The target was a C-type lectin domain-containing protein from Littorina saxatilis.

Target sequence: MRLGLLTVGLLLPMIDSGVNARRCPDSWTRSGSKCFALVRDKQHWPEAQMTCEVLGGDLAVISNSVENRVVGNMLAVTGTAEAWIGLHDLLTERHFVWRKTNRVPTYTNWNDNQPDNWKGIEHCVTMRRSQKWNDVRSSASLPFVCETGQ

Starting minibinder sequence: EEEELLRVMNPKERERFRLLKDDQRIIRKTFRRMQRKLKRKLRANKDSMSPEEKEEFREMKRRLRKHQRFMDTQFDIRMERYKEKFRERLRRQ

Folding the sequences together gives this model.
Amino acid sequence: MRLGLLTVGLLLPMIDSGVNARRCPDSWTRSGSKCFALVRDKQHWPEAQMTCEVLGGDLAVISNSVENRVVGNMLAVTGTAEAWIGLHDLLTERHFVWRKTNRVPTYTNWNDNQPDNWKGIEHCVTMRRSQKWNDVRSSASLPFVCETGQ
Amino acid sequence: EEEELLRVMNPKERERFRLLKDDQRIIRKTFRRMQRKLKRKLRANKDSMSPEEKEEFREMKRRLRKHQRFMDTQFDIRMERYKEKFRERLRRQ
């Protein structure tokens, strides 16, 4: 009784009506009010930021575990080992802020023993396929994740 | 000047100094490449550009210069802070 009713009646209207949620551009992936895109061309961190701006956005800001999982899944599905996100400590060493907002992150998902600031030159942040974050030299050439929003 | 700073650095400090310079060099080359690419696109399209396309190119030029200034400023500040550590060490000798 309850299982049959939930399967037929309640789930179908919620799925079929879709949400009148704002849609992302073609090839972008939605997470809440944000859209994410993985660009698999490898670029240095500041070039990647410029490319995201040309696409109408910024390097991705990861504000919570749901967004982290969405972006991480994009890496997994495409076989991408590591990609730039918009976090950096270029202004003040060990003081990480988002490039888009200049705000300190409230959510983090650093890899174990990270950030390690290898030799004092790792100032930009990647997400790995493990969904964990790592700091890397801005001159590394990597795929990158852009975000755009309403 | 740089020679004097190098003499008071240990091997790890010298390696870090070289890596900082190398990172800066690579990023500067990246901006020069992007500037050349933008100039080539402008030259190829200048006679057929709409007013909106011209404004887009001006905006792209402004953004590129803004990012270049940001990165150059941060590399310069970071390099000078690093050097100052060793200038102090020299003064105490």

Every structure and binding outcome here came from computation, and none was measured.

## Glu15

The first variant had glutamine in place of Glu15, a residue of the binder's second helix that only grazed the target's Lys119. Predicted affinity was essentially unchanged, and the starting design remained the incumbent, the best so far. Gln15 made no lasting contact, suggesting that the negative charge had contributed little.

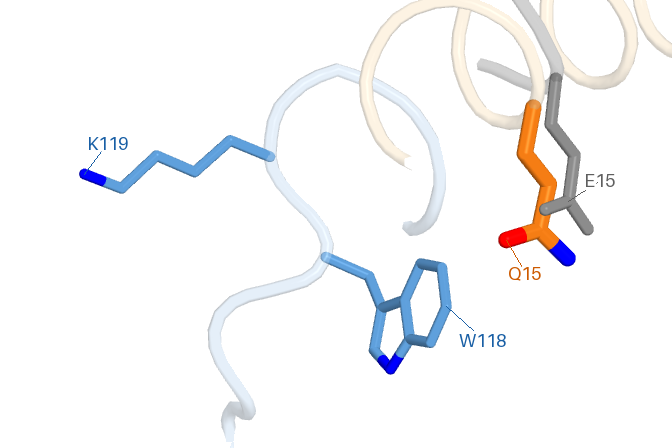
Glutamine in place of Glu15 near the target's Trp118 and Lys119, with the old side chain gray, the new one orange and target residues blue. Only one of the repeated predictions is pictured each time, with dashes for its possible hydrogen bonds; the text counts only contacts that most of the models share.

## Leu20

Further along that helix came threonine in place of Leu20, which lay against Ile121 in a target loop. The variant was level with the incumbent by the score and was not kept. The shorter threonine hardly reached Ile121, and the binder's Asp23 lost some hydrogen bonds, yet these losses were apparently tolerable.

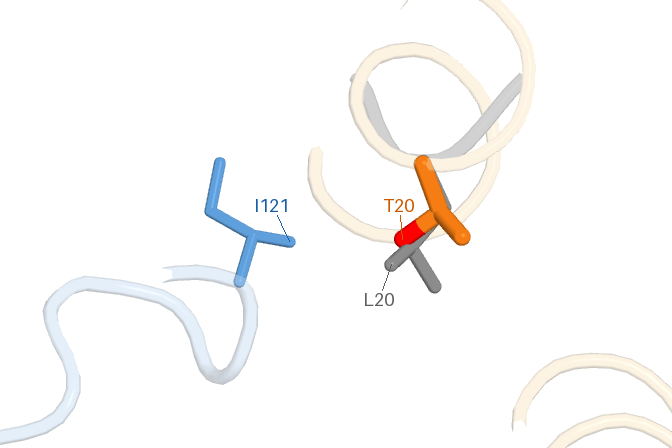
Threonine in place of Leu20 by the target's Ile121, with the old binder overlaid on the new pose.

## Arg63 and Arg78

The third helix received threonine in place of Arg63 and asparagine in place of Arg78. Arg63 had touched the target's Met50 and formed a salt bridge with Glu53. Arg78 had engaged the target's Glu93 by a salt bridge, and His123 and the backbone of Asp89 and Leu90 by hydrogen bonds.

The variant was predicted to bind far more weakly, and no reliable pose emerged. Short, neutral side chains probably could not replace the arginines' reach and charge, though the loss could not be assigned to either mutation.

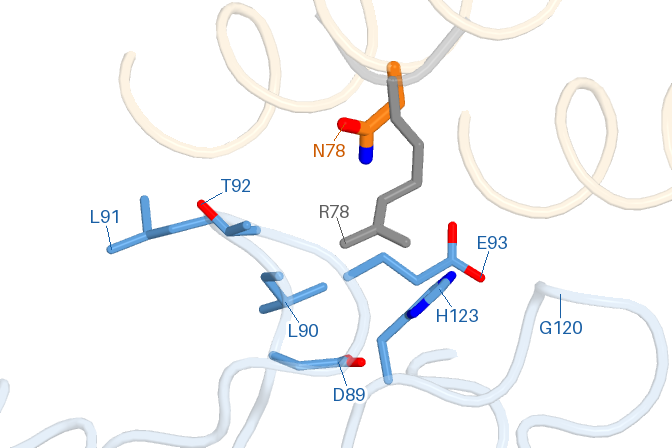
Asparagine in place of Arg78, overlaid on the earlier pose near the target's Asp89, Leu90, Glu93 and His123.

## Leu19, Leu20 and Asp23

This variant carried asparagine in place of Leu19, glycine in place of Leu20 and glycine in place of Asp23. Both leucines had rested on the target's Ile121, Leu19 also on Trp118, while Asp23 hydrogen-bonded to the target's Ser138 and Ser139.

Predicted affinity was much lower, and the binder could not be placed with confidence. Together the mutations removed nonpolar surface and hydrogen-bond acceptors, and the flexible glycines may also have destabilized the helix.

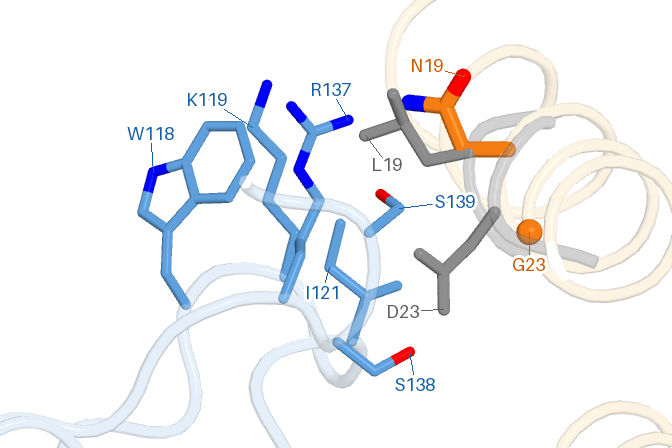
Asparagine in place of Leu19 and glycine in place of Asp23, overlaid on the earlier pose near the target's Trp118, Ile121, Ser138 and Ser139.

## Leu19 and Ile26

Next came tyrosine in place of Leu19, which touched the target's Trp118 and Ile121, and leucine in place of Ile26, which touched the target's His44 and Ser139. The pair was predicted to weaken binding sharply and left the pose uncertain. The bulky tyrosine may have crowded the target's loop, but neither mutation was tested alone.

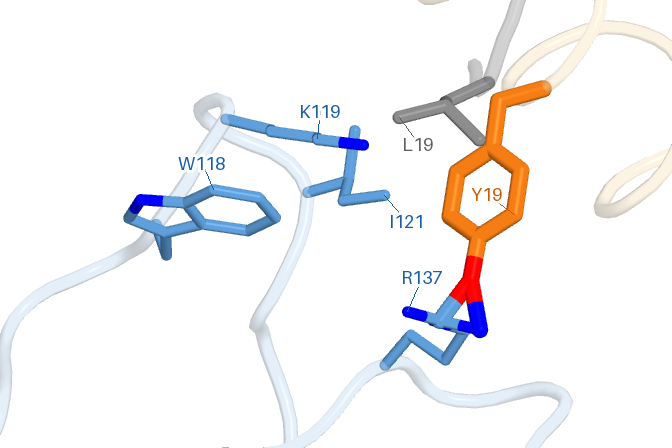
Tyrosine in place of Leu19 among the target's Trp118, Lys119, Ile121 and Arg137.

## Arg78

A single mutation put lysine in place of Arg78, the binder's link to the target's Asp89, Leu90, Glu93 and His123. The variant was inferior by the score. Lys78 merely leaned on His123, without the salt bridge or hydrogen bonds. Positive charge alone seemed insufficient: arginine's flat guanidinium group can donate hydrogen bonds across a span that lysine's amine cannot cover.

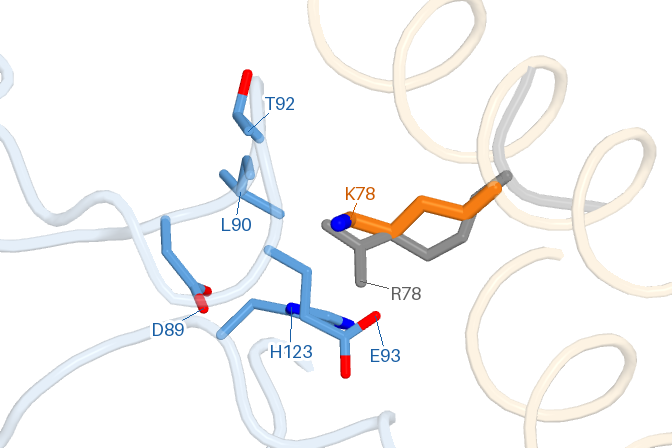
Lysine in place of Arg78 by the target's Leu90, Glu93 and His123, with the old binder overlaid on the new pose.

## Asp23

This variant had glutamate in place of Asp23, the hydrogen-bond partner of the target's Ser138 and Ser139. It was predicted to bind more tightly and became the incumbent.

Glu23 bonded to both the side chains and the backbone of those serines and lay against the target's Arg137. The extra methylene probably let the carboxylate settle further into the loop. Elsewhere, the binder's Met60 met the target's Met50 and Val54, although the binder's Arg63 lost its salt bridge.

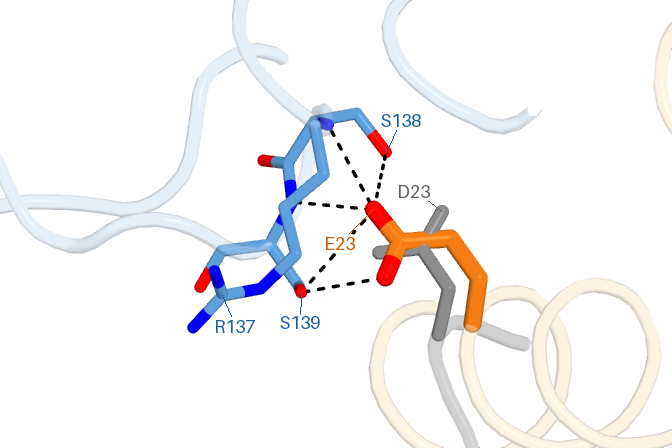
Glutamate in place of Asp23 beside the target's Arg137, Ser138 and Ser139.

## Glu59

With Glu23 carried forward, the third helix received serine in place of Glu59, which had no persistent contact with the target. Predicted affinity stayed about the same, and the incumbent stood. Ser59 made no lasting contact either, so this position probably lay outside the interface.

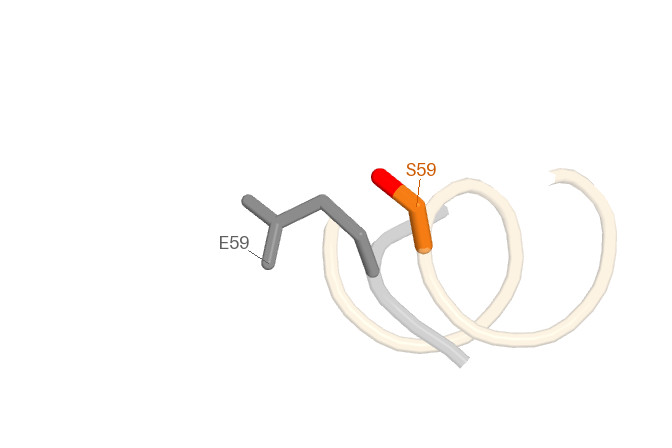
Serine in place of Glu59, with no target residue near enough to be drawn.

## Glu56

A turn earlier in that helix, arginine in place of Glu56 reversed the charge of another residue with no regular partner on the target. The variant was expected to be about as strong a binder and was not adopted. Arg56 found no partner either. The binder's Arg63 regained its salt bridge while its Arg81 lost a hydrogen bond, changes that may have offset each other.

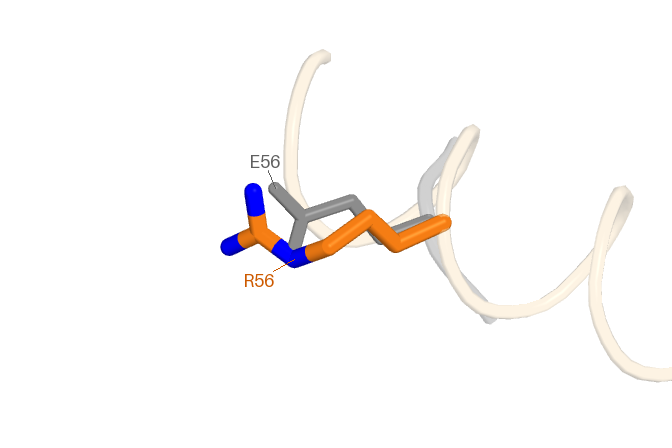
Arginine in place of Glu56, with no target residue close enough to appear.

## Phe31

The second helix then received leucine in place of Phe31, whose ring sat against Pro46 in a target helix. This mutation was predicted to weaken binding greatly. Leu31 made no sustained contact, and the binder's Met60 and Arg63 came away from the target's Met50. Aromatic rings stack well on proline, and leucine, though hydrophobic, apparently lacked the necessary reach and flat face.

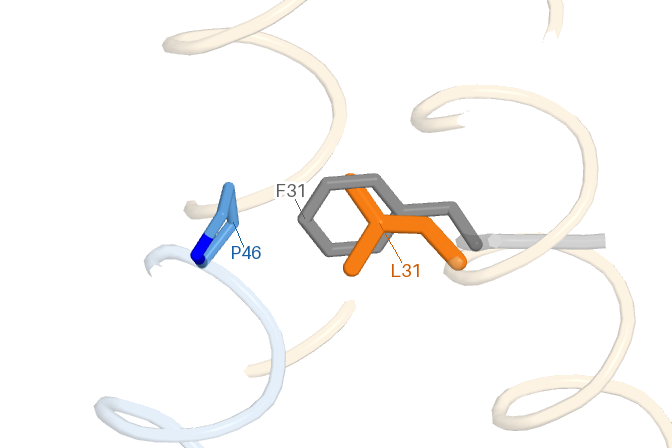
Leucine in place of Phe31 near the target's Pro46.

## Ile26

Alanine in place of Ile26 trimmed a side chain that rested on the target's Ser139. By the score, the variant was comparable to the incumbent, which stayed. Ala26 only brushed the serine, so bulk at this position seemed dispensable.

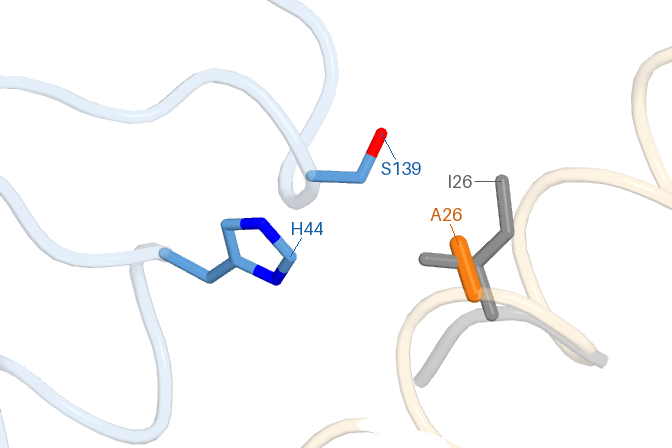
Alanine in place of Ile26 near the target's His44 and Ser139.

## Ile27

The neighboring mutation was tyrosine in place of Ile27, which nestled among the target's His44, Pro46, Ser138 and Ser139. The variant was expected to be a far weaker binder, and it yielded no trustworthy pose. A space bounded by these separate stretches of the target probably could not accommodate a long, rigid ring.

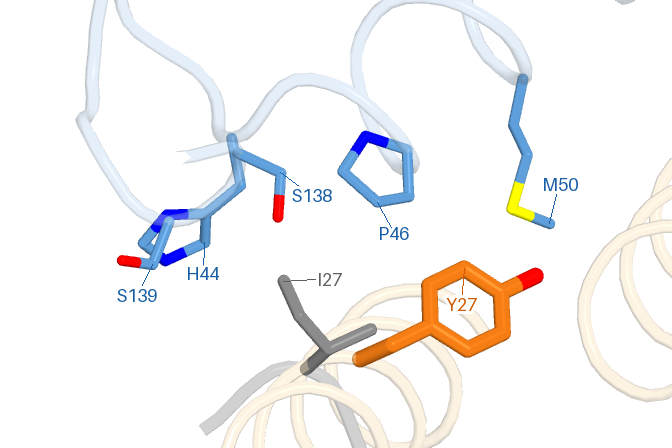
Tyrosine in place of Ile27 among the target's His44, Pro46, Met50, Ser138 and Ser139.

## Phe70

In the third helix, methionine in place of Phe70 exchanged a ring that lay against the target's Arg99 for a flexible chain. Predicted affinity was lower. Met70 scarcely met Arg99, and the binder's Met71 lost touch with the target's Trp45. An aromatic face likely suited the arginine better, perhaps through a cation–π interaction.

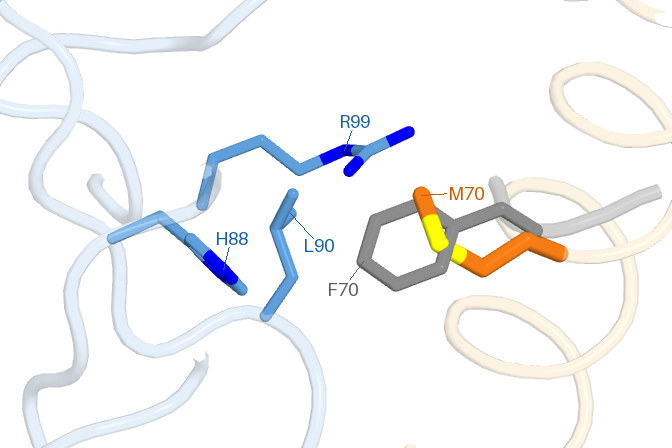
Methionine in place of Phe70 near the target's His88, Leu90 and Arg99.

## Lys37 and Leu64

This variant combined glutamine in place of Lys37, a second-helix residue with no stable target contact, and lysine in place of Leu64, which touched the target's Met50 from the third helix. It was superior by the score, and both mutations were carried forward.

Gln37 stayed clear of the target, and Lys64 still lay on Met50. The binder's Arg63 recovered its salt bridge to the target's Glu53 and reached Val54. That bridge had also returned in variants that brought no gain, so the contacts did not fully explain the result.

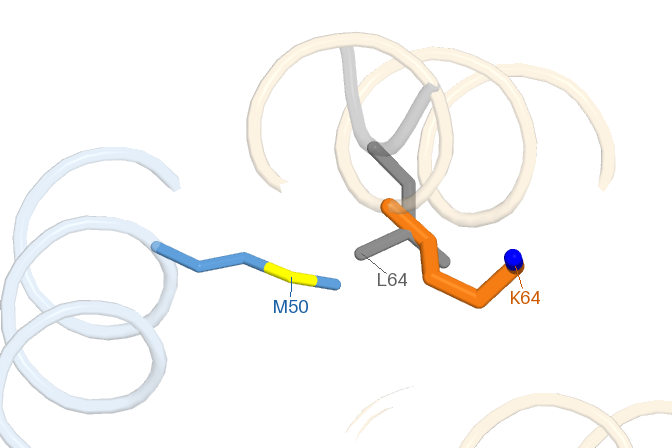
Lysine in place of Leu64 against the target's Met50.

## Leu20, Met49 and Arg78

The binder next received phenylalanine in place of each of Leu20, Met49 and Arg78. Leu20 had touched the target's Ile121, and Met49, in a binder loop, had no steady partner. Arg78 had held the target's Glu93 and the backbone of Asp89 and Leu90.

The variant was far inferior by the score, with no dependable pose. Phenylalanine cannot supply arginine's polar bonds, a plausible cause given the lysine result, although the other mutations may have contributed.

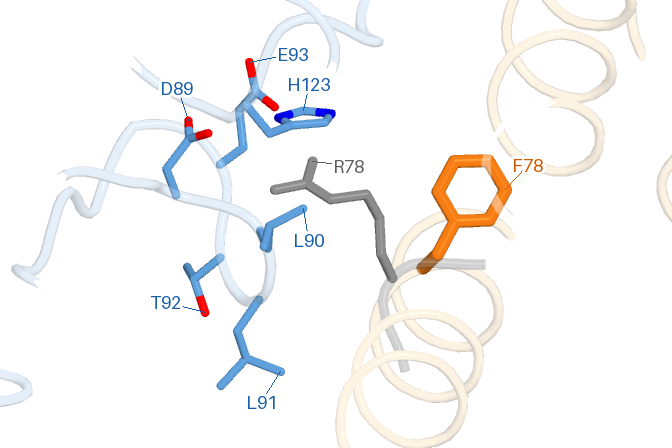
Phenylalanine in place of Arg78, overlaid on the earlier pose near the target's Asp89, Leu90, Glu93 and His123.

## Glu23, Glu56 and Arg81

Here the mutations were phenylalanine in place of Glu23, arginine in place of Glu56 and glutamate in place of Arg81. Glu23 had hydrogen-bonded to the target's Ser138 and Ser139, and Glu56 had no lasting contact. Arg81, in the third helix, had bonded to the target's Thr92 and Leu91 backbone.

The variant was predicted to bind much more weakly, and its placement was unresolved. Since Arg56 alone had been neutral, the lost hydrogen bonds at binder positions 23 and 81 were the likelier causes.

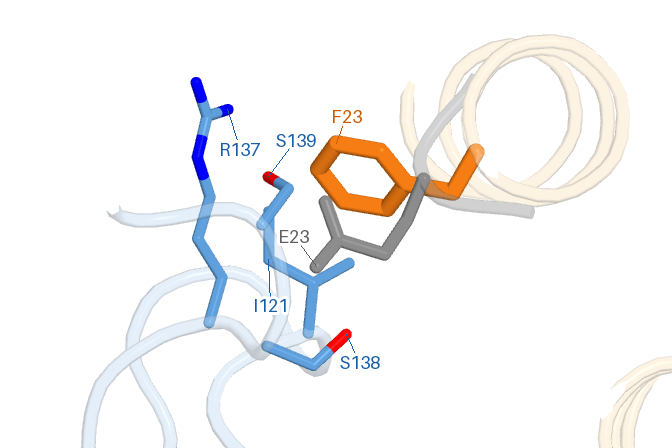
Phenylalanine in place of Glu23, overlaid on the earlier pose near the target's Arg137, Ser138 and Ser139.

## His67

This third-helix mutation was phenylalanine in place of His67, which lay against the target's Gln49 and Met50 and hydrogen-bonded to Glu53. Predicted affinity was higher, and the variant took over as incumbent.

The pose shifted, and Phe67 sat among the target's Trp45, Pro46, Gln49, Met50 and Arg99. The binder's Phe70 now reached the target's His88 and Leu90. Burying a nonpolar ring in this largely hydrophobic patch probably outweighed the lost hydrogen bond.

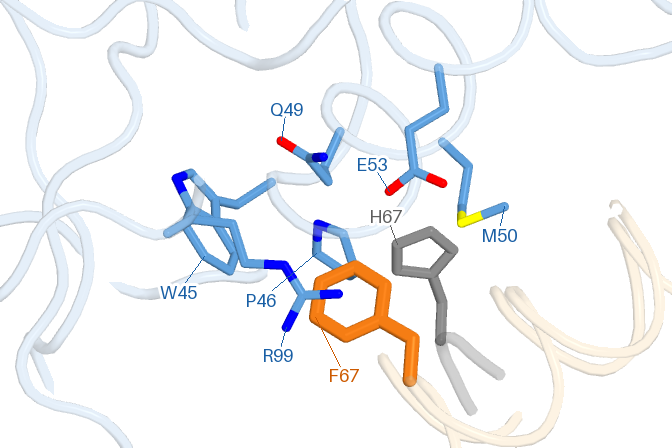
Phenylalanine in place of His67 among the target's Trp45, Pro46, Gln49, Met50, Glu53 and Arg99.

## Leu20, Glu56 and Gln74

This variant brought methionine in place of Leu20, arginine in place of Glu56 and alanine in place of Gln74. Leu20 had touched the target's Ile121, Glu56 had come to touch its Met1, and Gln74, in the third helix, lay on its Leu90 and Leu91. The combination was predicted to strengthen binding and was kept.

Met20 only skimmed Ile121, Arg56 hydrogen-bonded to the backbone of the target's Val54, and Ala74 still met both leucines. Alanine's methyl group may have suited that greasy surface better than an amide, and arginine may have benefited from the shifted pose. No mutation could be credited individually.

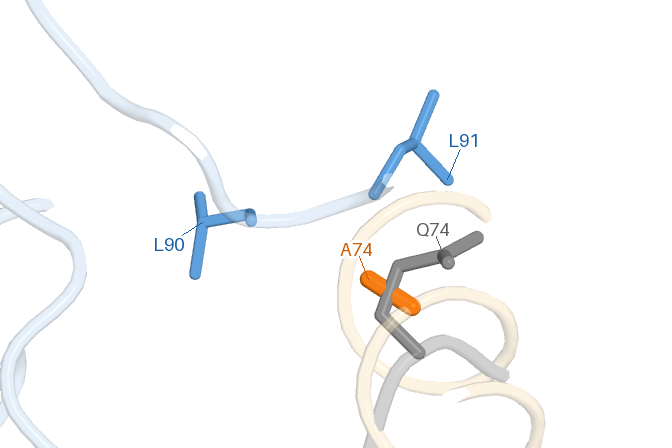
Alanine in place of Gln74 against the target's Leu90 and Leu91.

## What the target wanted

That last variant was the best overall, carrying Met20, Glu23, Gln37, Arg56, Lys64, Phe67 and Ala74. It was predicted to bind far more tightly than the starting design, through a confidently modelled interface.

Final sequence: EEEELLRVMNPKERERFRLMKDEQRIIRKTFRRMQRQLKRKLRANKDSMSPEEKERFREMKRRKRKFQRFMDTAFDIRMERYKEKFRERLRRQ

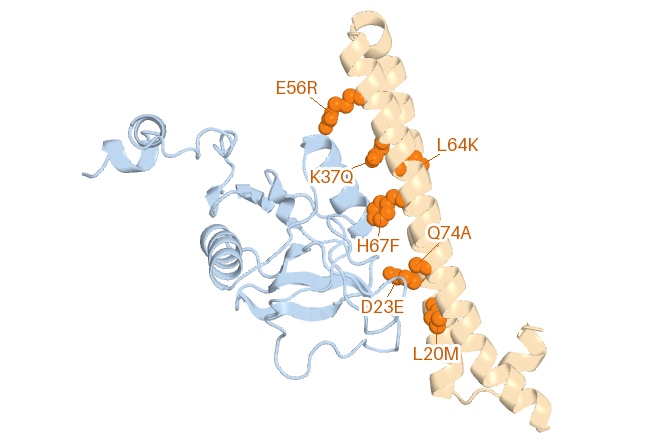
The whole final complex, with the target pale blue, the binder pale orange and side chains that differ from the start as orange spheres.

The predictions favored aromatic rings at three binder positions: Phe31 on the target's Pro46, Phe67 in the patch around its Trp45 and Met50, and Phe70 beside its His88, Leu90 and Leu91. They also favored long polar side chains, with glutamate at binder position 23 for the target's Ser138 and Ser139, and arginine at 78 for the target's Leu90 backbone and His123. The binder's Arg33 and Arg63 formed salt bridges with the target's Glu47 and Glu53, though neither was tested alone.

Binder positions 15, 20, 26 and 59 tolerated the single mutations tried. The predictions argued against tyrosine in place of the compact Ile27, against flexible or smaller substitutes for Phe31 and Phe70, and against giving up the hydrogen bonds of Glu23 or Arg78, even for a lysine that preserved the arginine's charge.